# Minibinder variants against a bacterial SHSP domain-containing protein

The target was a bacterial SHSP domain-containing protein.

Target sequence: MSQANIKIHPLPSGSSEPIKKEVGQLSLDIYQTDKEIVILAPIAGVGKDNINIAITDEVLVIKGTRPLKEQIPEDCYYTKECFWGDFSRSIVLPEEADTQNASASFENNVLEIKIPKKEIERTKIIKIKA

Starting binder sequence: GLRSLSRAEQIAFMYEQLEELERAMEEAGSELFTEGEFATQKRLRRQVENVDANDDDEEMKQLVNFMAIYFDV

Predicted starting complex, target first:
């Protein structure tokens, strides 16, 4: 058996597409109860002051930074699987979300966002009393 | 900052940011942007258009705060 040396010629770059900055996608769960929508996001290694949440009538974004405090050369790692650095997640909210009354807490490294549901049946038939 | 601009300047800034992101989405396609990000962009554009058409100061304040965080400005 002989091995052949293969030279790989670089191909010319075909296009110059914008490269999105590497921002980790924050994982989360979203569920509902009869009265509210709940978002749960475990976020390890981040203080609550490094988590920013913004909400409109229709969308919510969670952004933050998970710092790695020391620069470690790549060849020093035996395993590197975690994401360090900036993370983000945007969510389109269901129509029933009452975003004006949303609240958030961060305990035990779990971010919890609670959004009450709007009242769906607000119109009442007014009866004229004799 | 963004909050110190006039209403017209804030609206112009929001459209500029949205146009830049939409251009990047068209050029890069779905390999660099998730379906959630495309959905968010569509909703934000509609919300800016609504605020541009209406004099709702509370919605404008909400969008300014959102845009400051979403676009890191």
């Amino acid at each position: 058996m002989s091995q052949a040396n293969i030279k790989i010629h670089p191909l010319p770059s075909g296009s110059s597409e914008p490269i999105k900055k590497e921002v980790g996608q924050l994982s989360l769960d979203i569920y509902q109860t009869d009265k509210e929508i709940v978002i749960l996001a475990p976020i390890a290694g981040v203080g609550k002051d490094n988590i920013n949440i913004a909400i409109t009538d229709e969308v919510l974004v969670i952004k933050g930074t998970r710092p790695l405090k020391e620069q470690i050369p790549e060849d020093c790692y035996y395993t590197k699987e975690c994401f360090w650095g900036d993370f983000s997640r945007s969510i389109v909210l269901p129509e029933e979300a009452d975003t004006q009354n949303a609240s958030a807490s961060f305990e035990n490294n779990v971010l919890e966002i609670k959004i009450p549901k709007k009242e769906i049946e607000r119109t009442k038939i007014i009866k004229i009393k004799a | 900052g963004l909050r110190s601009l006039s209403r017209a300047e804030q609206i112009a800034f929001m459209y500029e940011q949205l146009e830049e992101l939409e251009r990047a989405m068209e050029e890069a396609g779905s390999e660099l942007f998730t379906e959630g990000e495309f959905a968010t962009q569509k909703r934000l554009r509609r919300q800016v258009e609504n605020v541009d058409a209406n004099d709702d100061d509370e919605e404008m304040k909400q969008l300014v705060n959102f845009m400051a965080i979403y676009f890191d400005v």

All structures and outcomes below were computed, and none was confirmed by experiment.

## Round 1: Q to D at position 62

Mutating Q to D at position 62 sharply reduced predicted binding. In the binder's third helix, Q62 had rested against target T56 and hydrogen-bonded to the backbone of target D57. The variant could not be placed reliably, perhaps because aspartate is shorter and brings negative charge near D57.

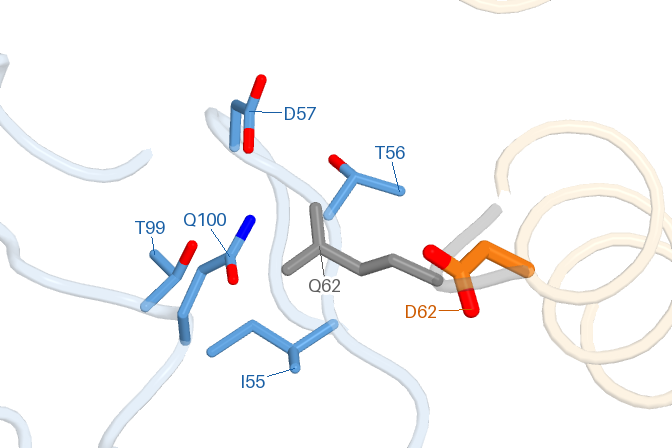
Q to D at position 62 near target T56 and D57, with the old side chain gray, the new one orange and target residues blue. The close-ups each come from a single predicted structure, whose polar contacts are dashed; only those that persist from model to model count as bonds in the text.

## Round 2: F to Q at position 66

With F to Q at position 66, the design scored far below the incumbent, still the starting sequence. Binder F66 had covered target A54, I55, T56, V59, L60 and V61. No dependable complex emerged, suggesting that a polar amide could not replace the ring on this largely hydrophobic patch.

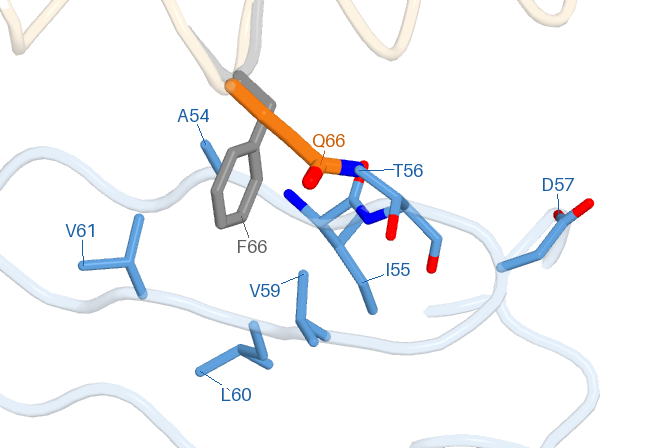
F to Q at position 66, overlaid on the earlier pose near target A54, V59 and V61.

## Round 3: T to I at position 40, D to E at position 72

Pairing T to I at position 40 with D to E at position 72 left predicted binding essentially unchanged. Binder I40 kept threonine's contacts with target V59 and S90, lost its hydrogen bond to S90, and reached I91 and V92. Binder E72 preserved the salt bridge to target K63 and also touched K7. Elsewhere, binder F33 met target I8, while binder L44 left target V59. Gains and losses may have cancelled, and neither mutation was kept.

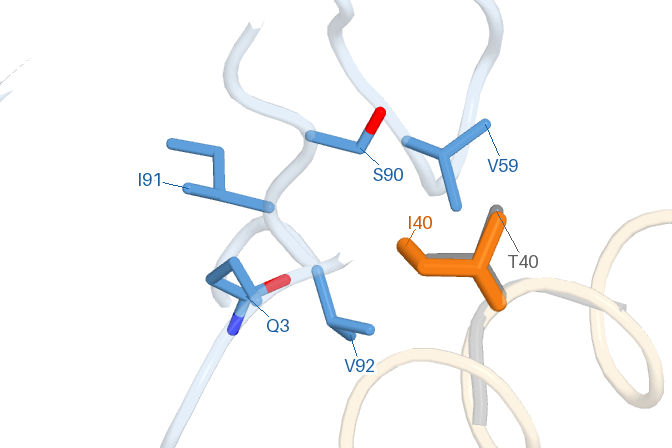
T to I at position 40 near target V59, S90 and I91, with the old binder overlaid on the new pose.

## Round 4: D to Y at position 72

The calculation strongly disfavored D to Y at position 72. Binder D72 had formed a salt bridge with target K63, and the tyrosine variant found no convincing placement. Since glutamate had preserved that bridge, negative charge probably mattered at this loop position.

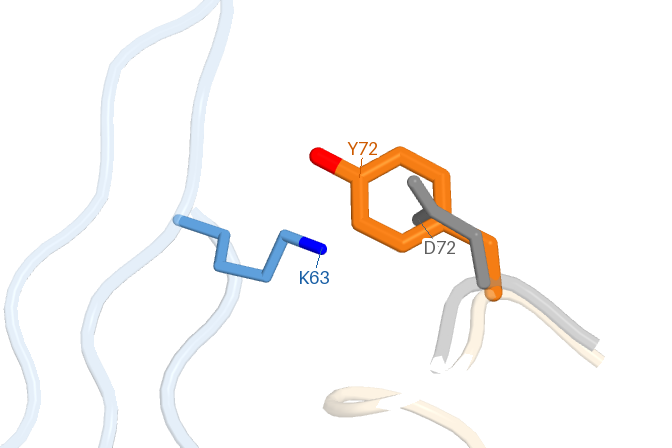
D to Y at position 72, overlaid on the earlier pose beside target K63.

## Round 5: E to S at position 37

The modelled interaction became much weaker after E to S at position 37. In the binder's second helix, E37 had paired with target K20. Serine is short and neutral, so losing that salt bridge may explain why the binder's placement became uncertain.

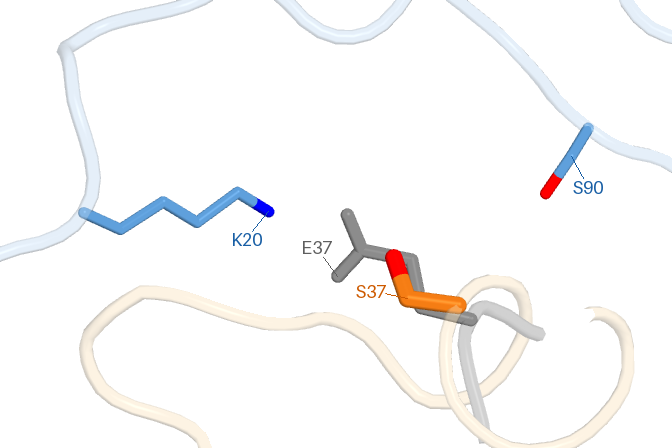
E to S at position 37, overlaid on the earlier pose near target K20 and S90.

## Round 6: T to L at position 40, R to Y at position 46

Together, T to L at position 40 and R to Y at position 46 greatly reduced predicted binding. Binder T40 had hydrogen-bonded to target S90, and binder R46 had formed a salt bridge with target E58. With both replaced and no trustworthy structure, their effects could not be separated.

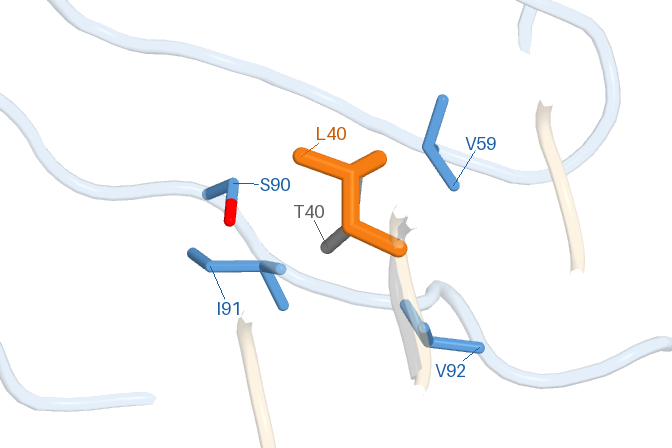
T to L at position 40, overlaid on the earlier pose near target V59 and S90.

## Round 7: F to Q at position 66, I to V at position 69

Combining F to Q at position 66 with I to V at position 69 scored far below the incumbent. Binder I69 had touched target N52 and A54, beside the patch under binder F66. No reliable complex was predicted, as with Q66 alone, so this round said little about valine.

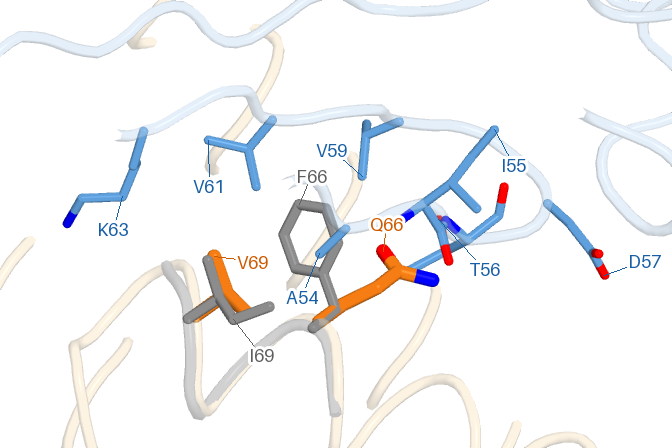
F to Q at position 66 and I to V at position 69, overlaid on the earlier pose near target A54 and V61.

## Round 8: T to H at position 34

Predicted binding stayed about level with T to H at position 34. Binder T34 had only grazed target Q25, whereas histidine lay against it. The pose shifted and binder T40 reached target I91 and V92, but these added contacts brought no evident benefit. The starting design remained the incumbent.

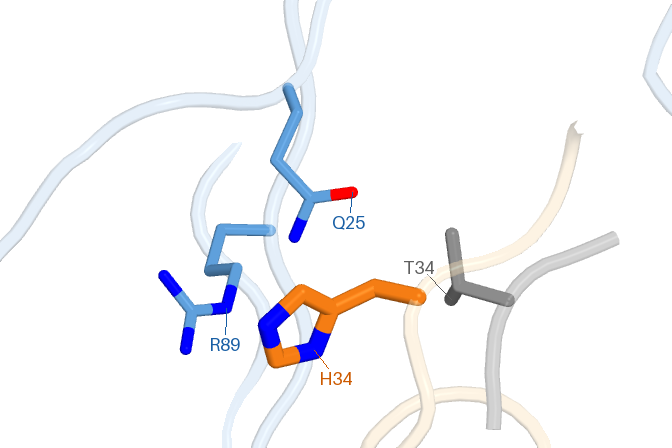
T to H at position 34 near target Q25 and R89.

## Round 9: I to V at position 69

On its own, I to V at position 69 improved predicted binding, and the variant became the incumbent. Binder V69 retained isoleucine's contacts with target N52 and A54 and added V61 and K63. The smaller side chain may have let the helix settle closer to the target's strands.

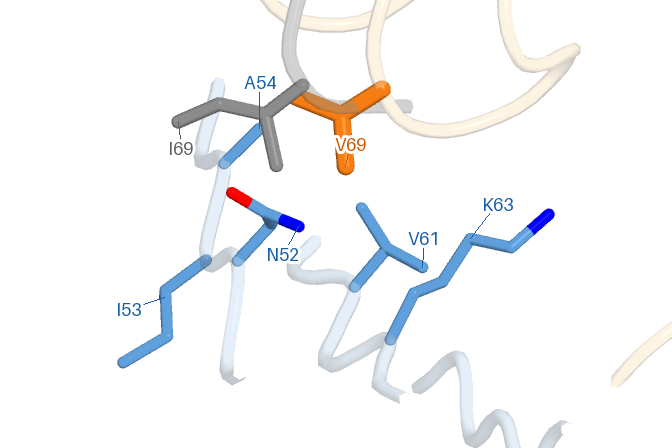
I to V at position 69 near target N52, A54, V61 and K63.

## Round 10: Q to R at position 47

Changing Q to R at position 47 made the modelled interaction far weaker. Binder Q47 had hydrogen-bonded to target T56 and leaned on E58. Despite that nearby acid, arginine yielded no credible placement, possibly because its longer side chain could not reproduce the hydrogen bond's geometry.

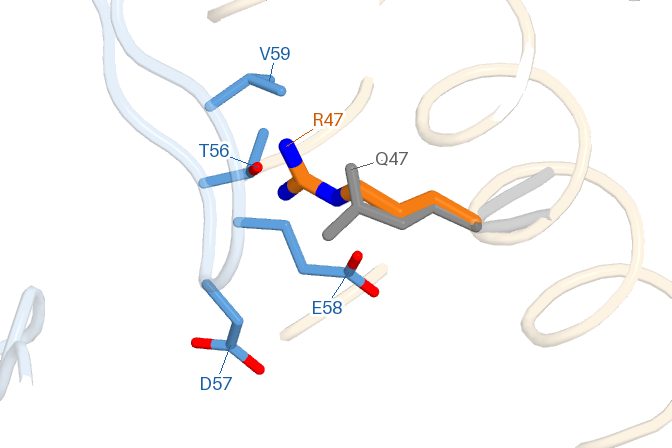
Q to R at position 47, overlaid on the earlier pose near target T56 and E58.

## Round 11: L to G at position 63

The mutation L to G at position 63 was heavily disfavored by the calculation. Binder L63 had only brushed target T56, so direct contacts did not explain why the complex became uncertain. Glycine may have destabilized the third helix or removed packing within the binder.

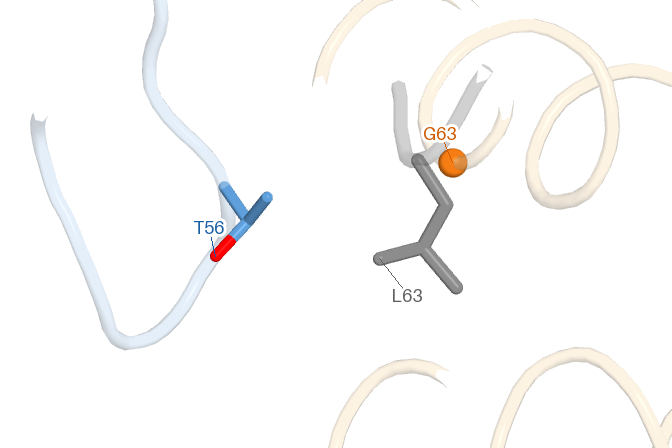
L to G at position 63, overlaid on the earlier pose beside target T56.

## Round 12: R to L at position 46, V to I at position 69

The variant with R to L at position 46 and V to I at position 69 scored below the incumbent. Binder R46 had only skimmed target E58 in the incumbent, and leucine made no lasting contact. Binder I69 lost target N52 and V61, despite gaining a backbone hydrogen bond to K63, and binder R43 stopped packing against target E58. Undoing round 9 plausibly contributed, although leucine's share was not isolated.

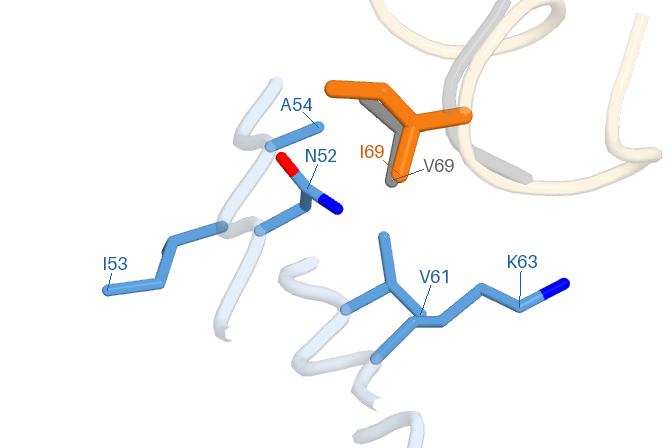
V to I at position 69 near target N52, A54, V61 and K63.

## Round 13: T to V at position 40

The calculation favored T to V at position 40, which joined V69 in the incumbent. Valine gave up the hydrogen bond to target S90 but still touched V59 and S90 and added I91. The pose shifted, separating binder F33 and E37 from target K20 and removing binder R43's packing against target E58. A nonpolar group of threonine's shape apparently suited this site well enough to outweigh those losses.

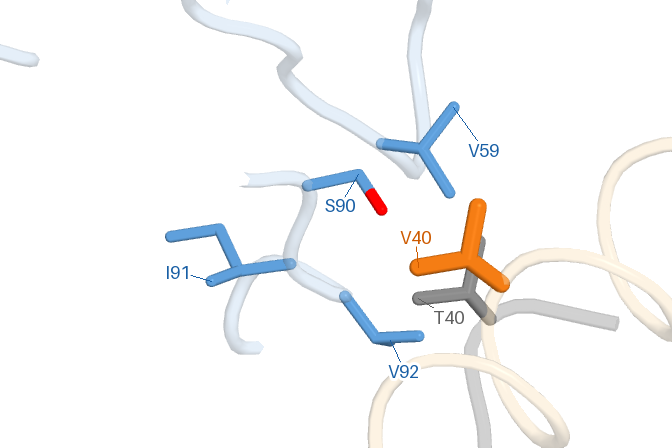
T to V at position 40 near target V59, S90 and I91.

## Round 14: Q to M at position 47

Predicted binding was reduced by Q to M at position 47. Methionine touched target T56 and V59 but lacked glutamine's hydrogen bond to T56. As the pose moved, binder R43, F66 and V69 lost contact with target V59, L60 and V61, respectively. Alongside round 10, this suggested that both glutamine's length and its polarity mattered.

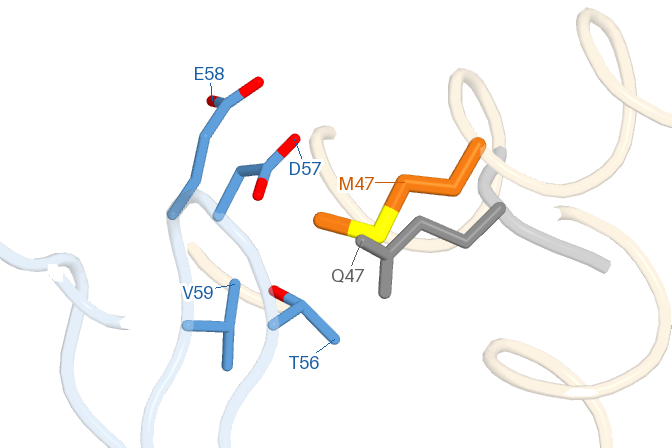
Q to M at position 47 near target T56, E58 and V59.

## Round 15: L to Y at position 44, V to S at position 69

Introducing L to Y at position 44 and V to S at position 69 greatly weakened the modelled interaction. Binder L44 had touched target V59, while binder V69 had spanned target N52, A54, V61 and K63. The variant had no dependable placement, which could reflect crowding by tyrosine, lost hydrophobic contact with serine, or both.

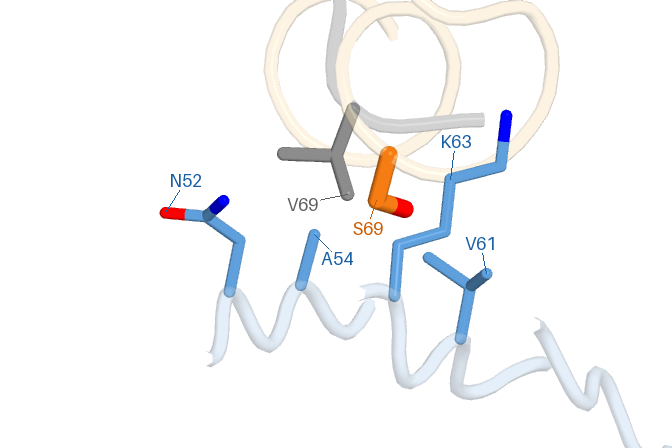
V to S at position 69, overlaid on the earlier pose near target A54 and V61.

## Round 16: V to L at position 40

With V to L at position 40, the design scored far below the incumbent. Leucine touched target V59, S90 and I91 just as valine had, so the contacts did not explain the drop, although the pose shifted. Threonine, isoleucine and valine all branch at the beta carbon, and leucine's more distant branch may have fitted poorly.

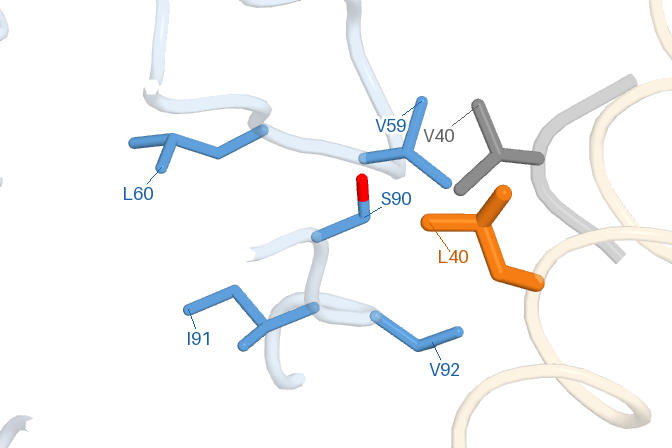
V to L at position 40 near target V59, S90 and I91.

## Round 17: E to Y at position 59

Mutating E to Y at position 59 reduced predicted binding severely. Binder E59 had no persistent target contact in the incumbent, though it had lain near the like-charged target D57 in the starting design. The variant could not be positioned reliably, and no lost contact accounted for that.

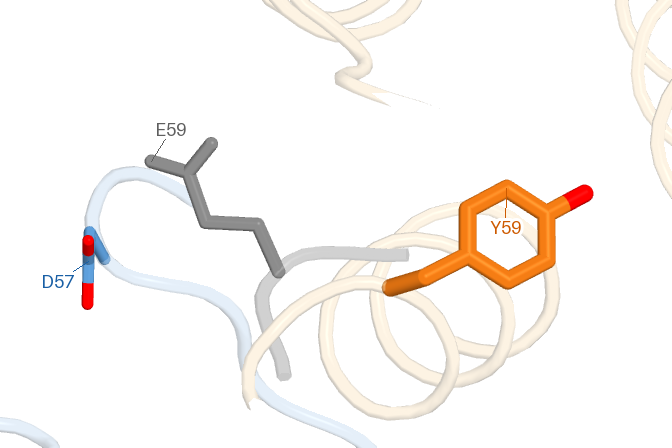
E to Y at position 59, overlaid on the earlier pose beside target D57.

## Round 18: A to G at position 28, E to K at position 59

The modelled interaction grew stronger with A to G at position 28 and E to K at position 59, and both were kept. Neither old residue had touched the target consistently. Binder K59 formed a salt bridge with target D57, while binder G28 grazed target I19. In the shifted pose, target K20 gained a backbone hydrogen bond with binder L32 and regained its contacts with binder F33 and E37. The new charge pair was a plausible contributor, but neither mutation was tested alone.

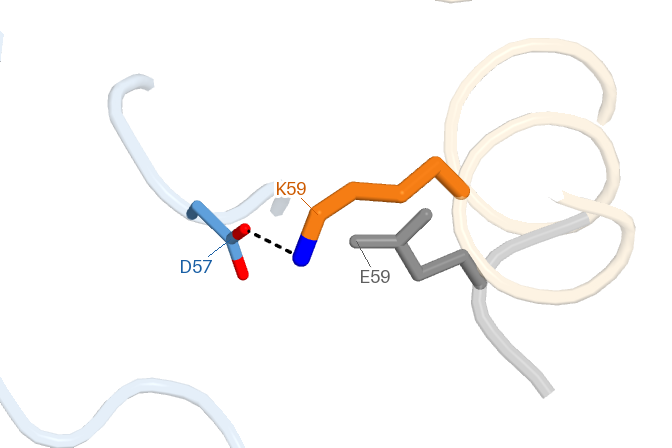
E to K at position 59 beside target D57.

## The resulting design and what the predictions favored

The best design carried G28, V40, K59 and V69. Its interface was predicted with confidence, and it scored far above the start.

Final binder sequence: GLRSLSRAEQIAFMYEQLEELERAMEEGGSELFTEGEFAVQKRLRRQVENVDANDDDEKMKQLVNFMAVYFDV

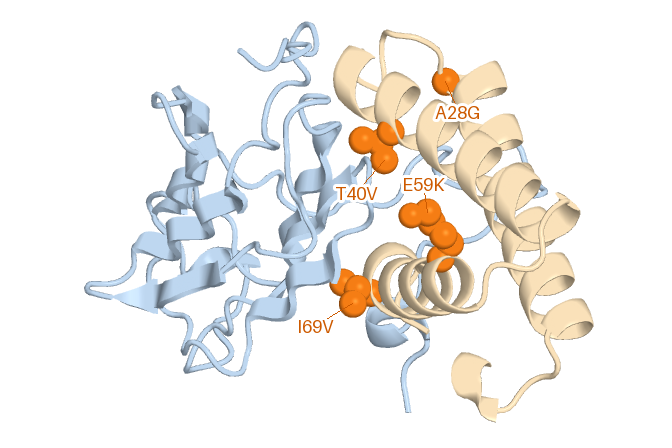
The whole final complex, with the target pale blue, the binder pale orange and side chains that differ from the start as orange spheres.

The predictions favored a closely fitted hydrophobic center on the target's strands. Aromatic binder F66 covered target A54, V59 and V61, with compact V69 alongside. Small, beta-branched binder V40 met target V59, S90 and I91, and binder L44 also touched target V59.

Around that center, they favored complementary polar groups: binder acids at 37 and 72 for target K20 and K63, and glutamine at 47 for target T56. Binder R43 and R46 paired with target E58, and binder K59 with target D57, though their separate contributions were unresolved.

The calculation disfavored glutamine at binder position 66, leucine at 40, aspartate at 62, tyrosine at 59, arginine or methionine at 47, glycine within the helix at 63, and neutral replacements for the acids facing the target's lysines.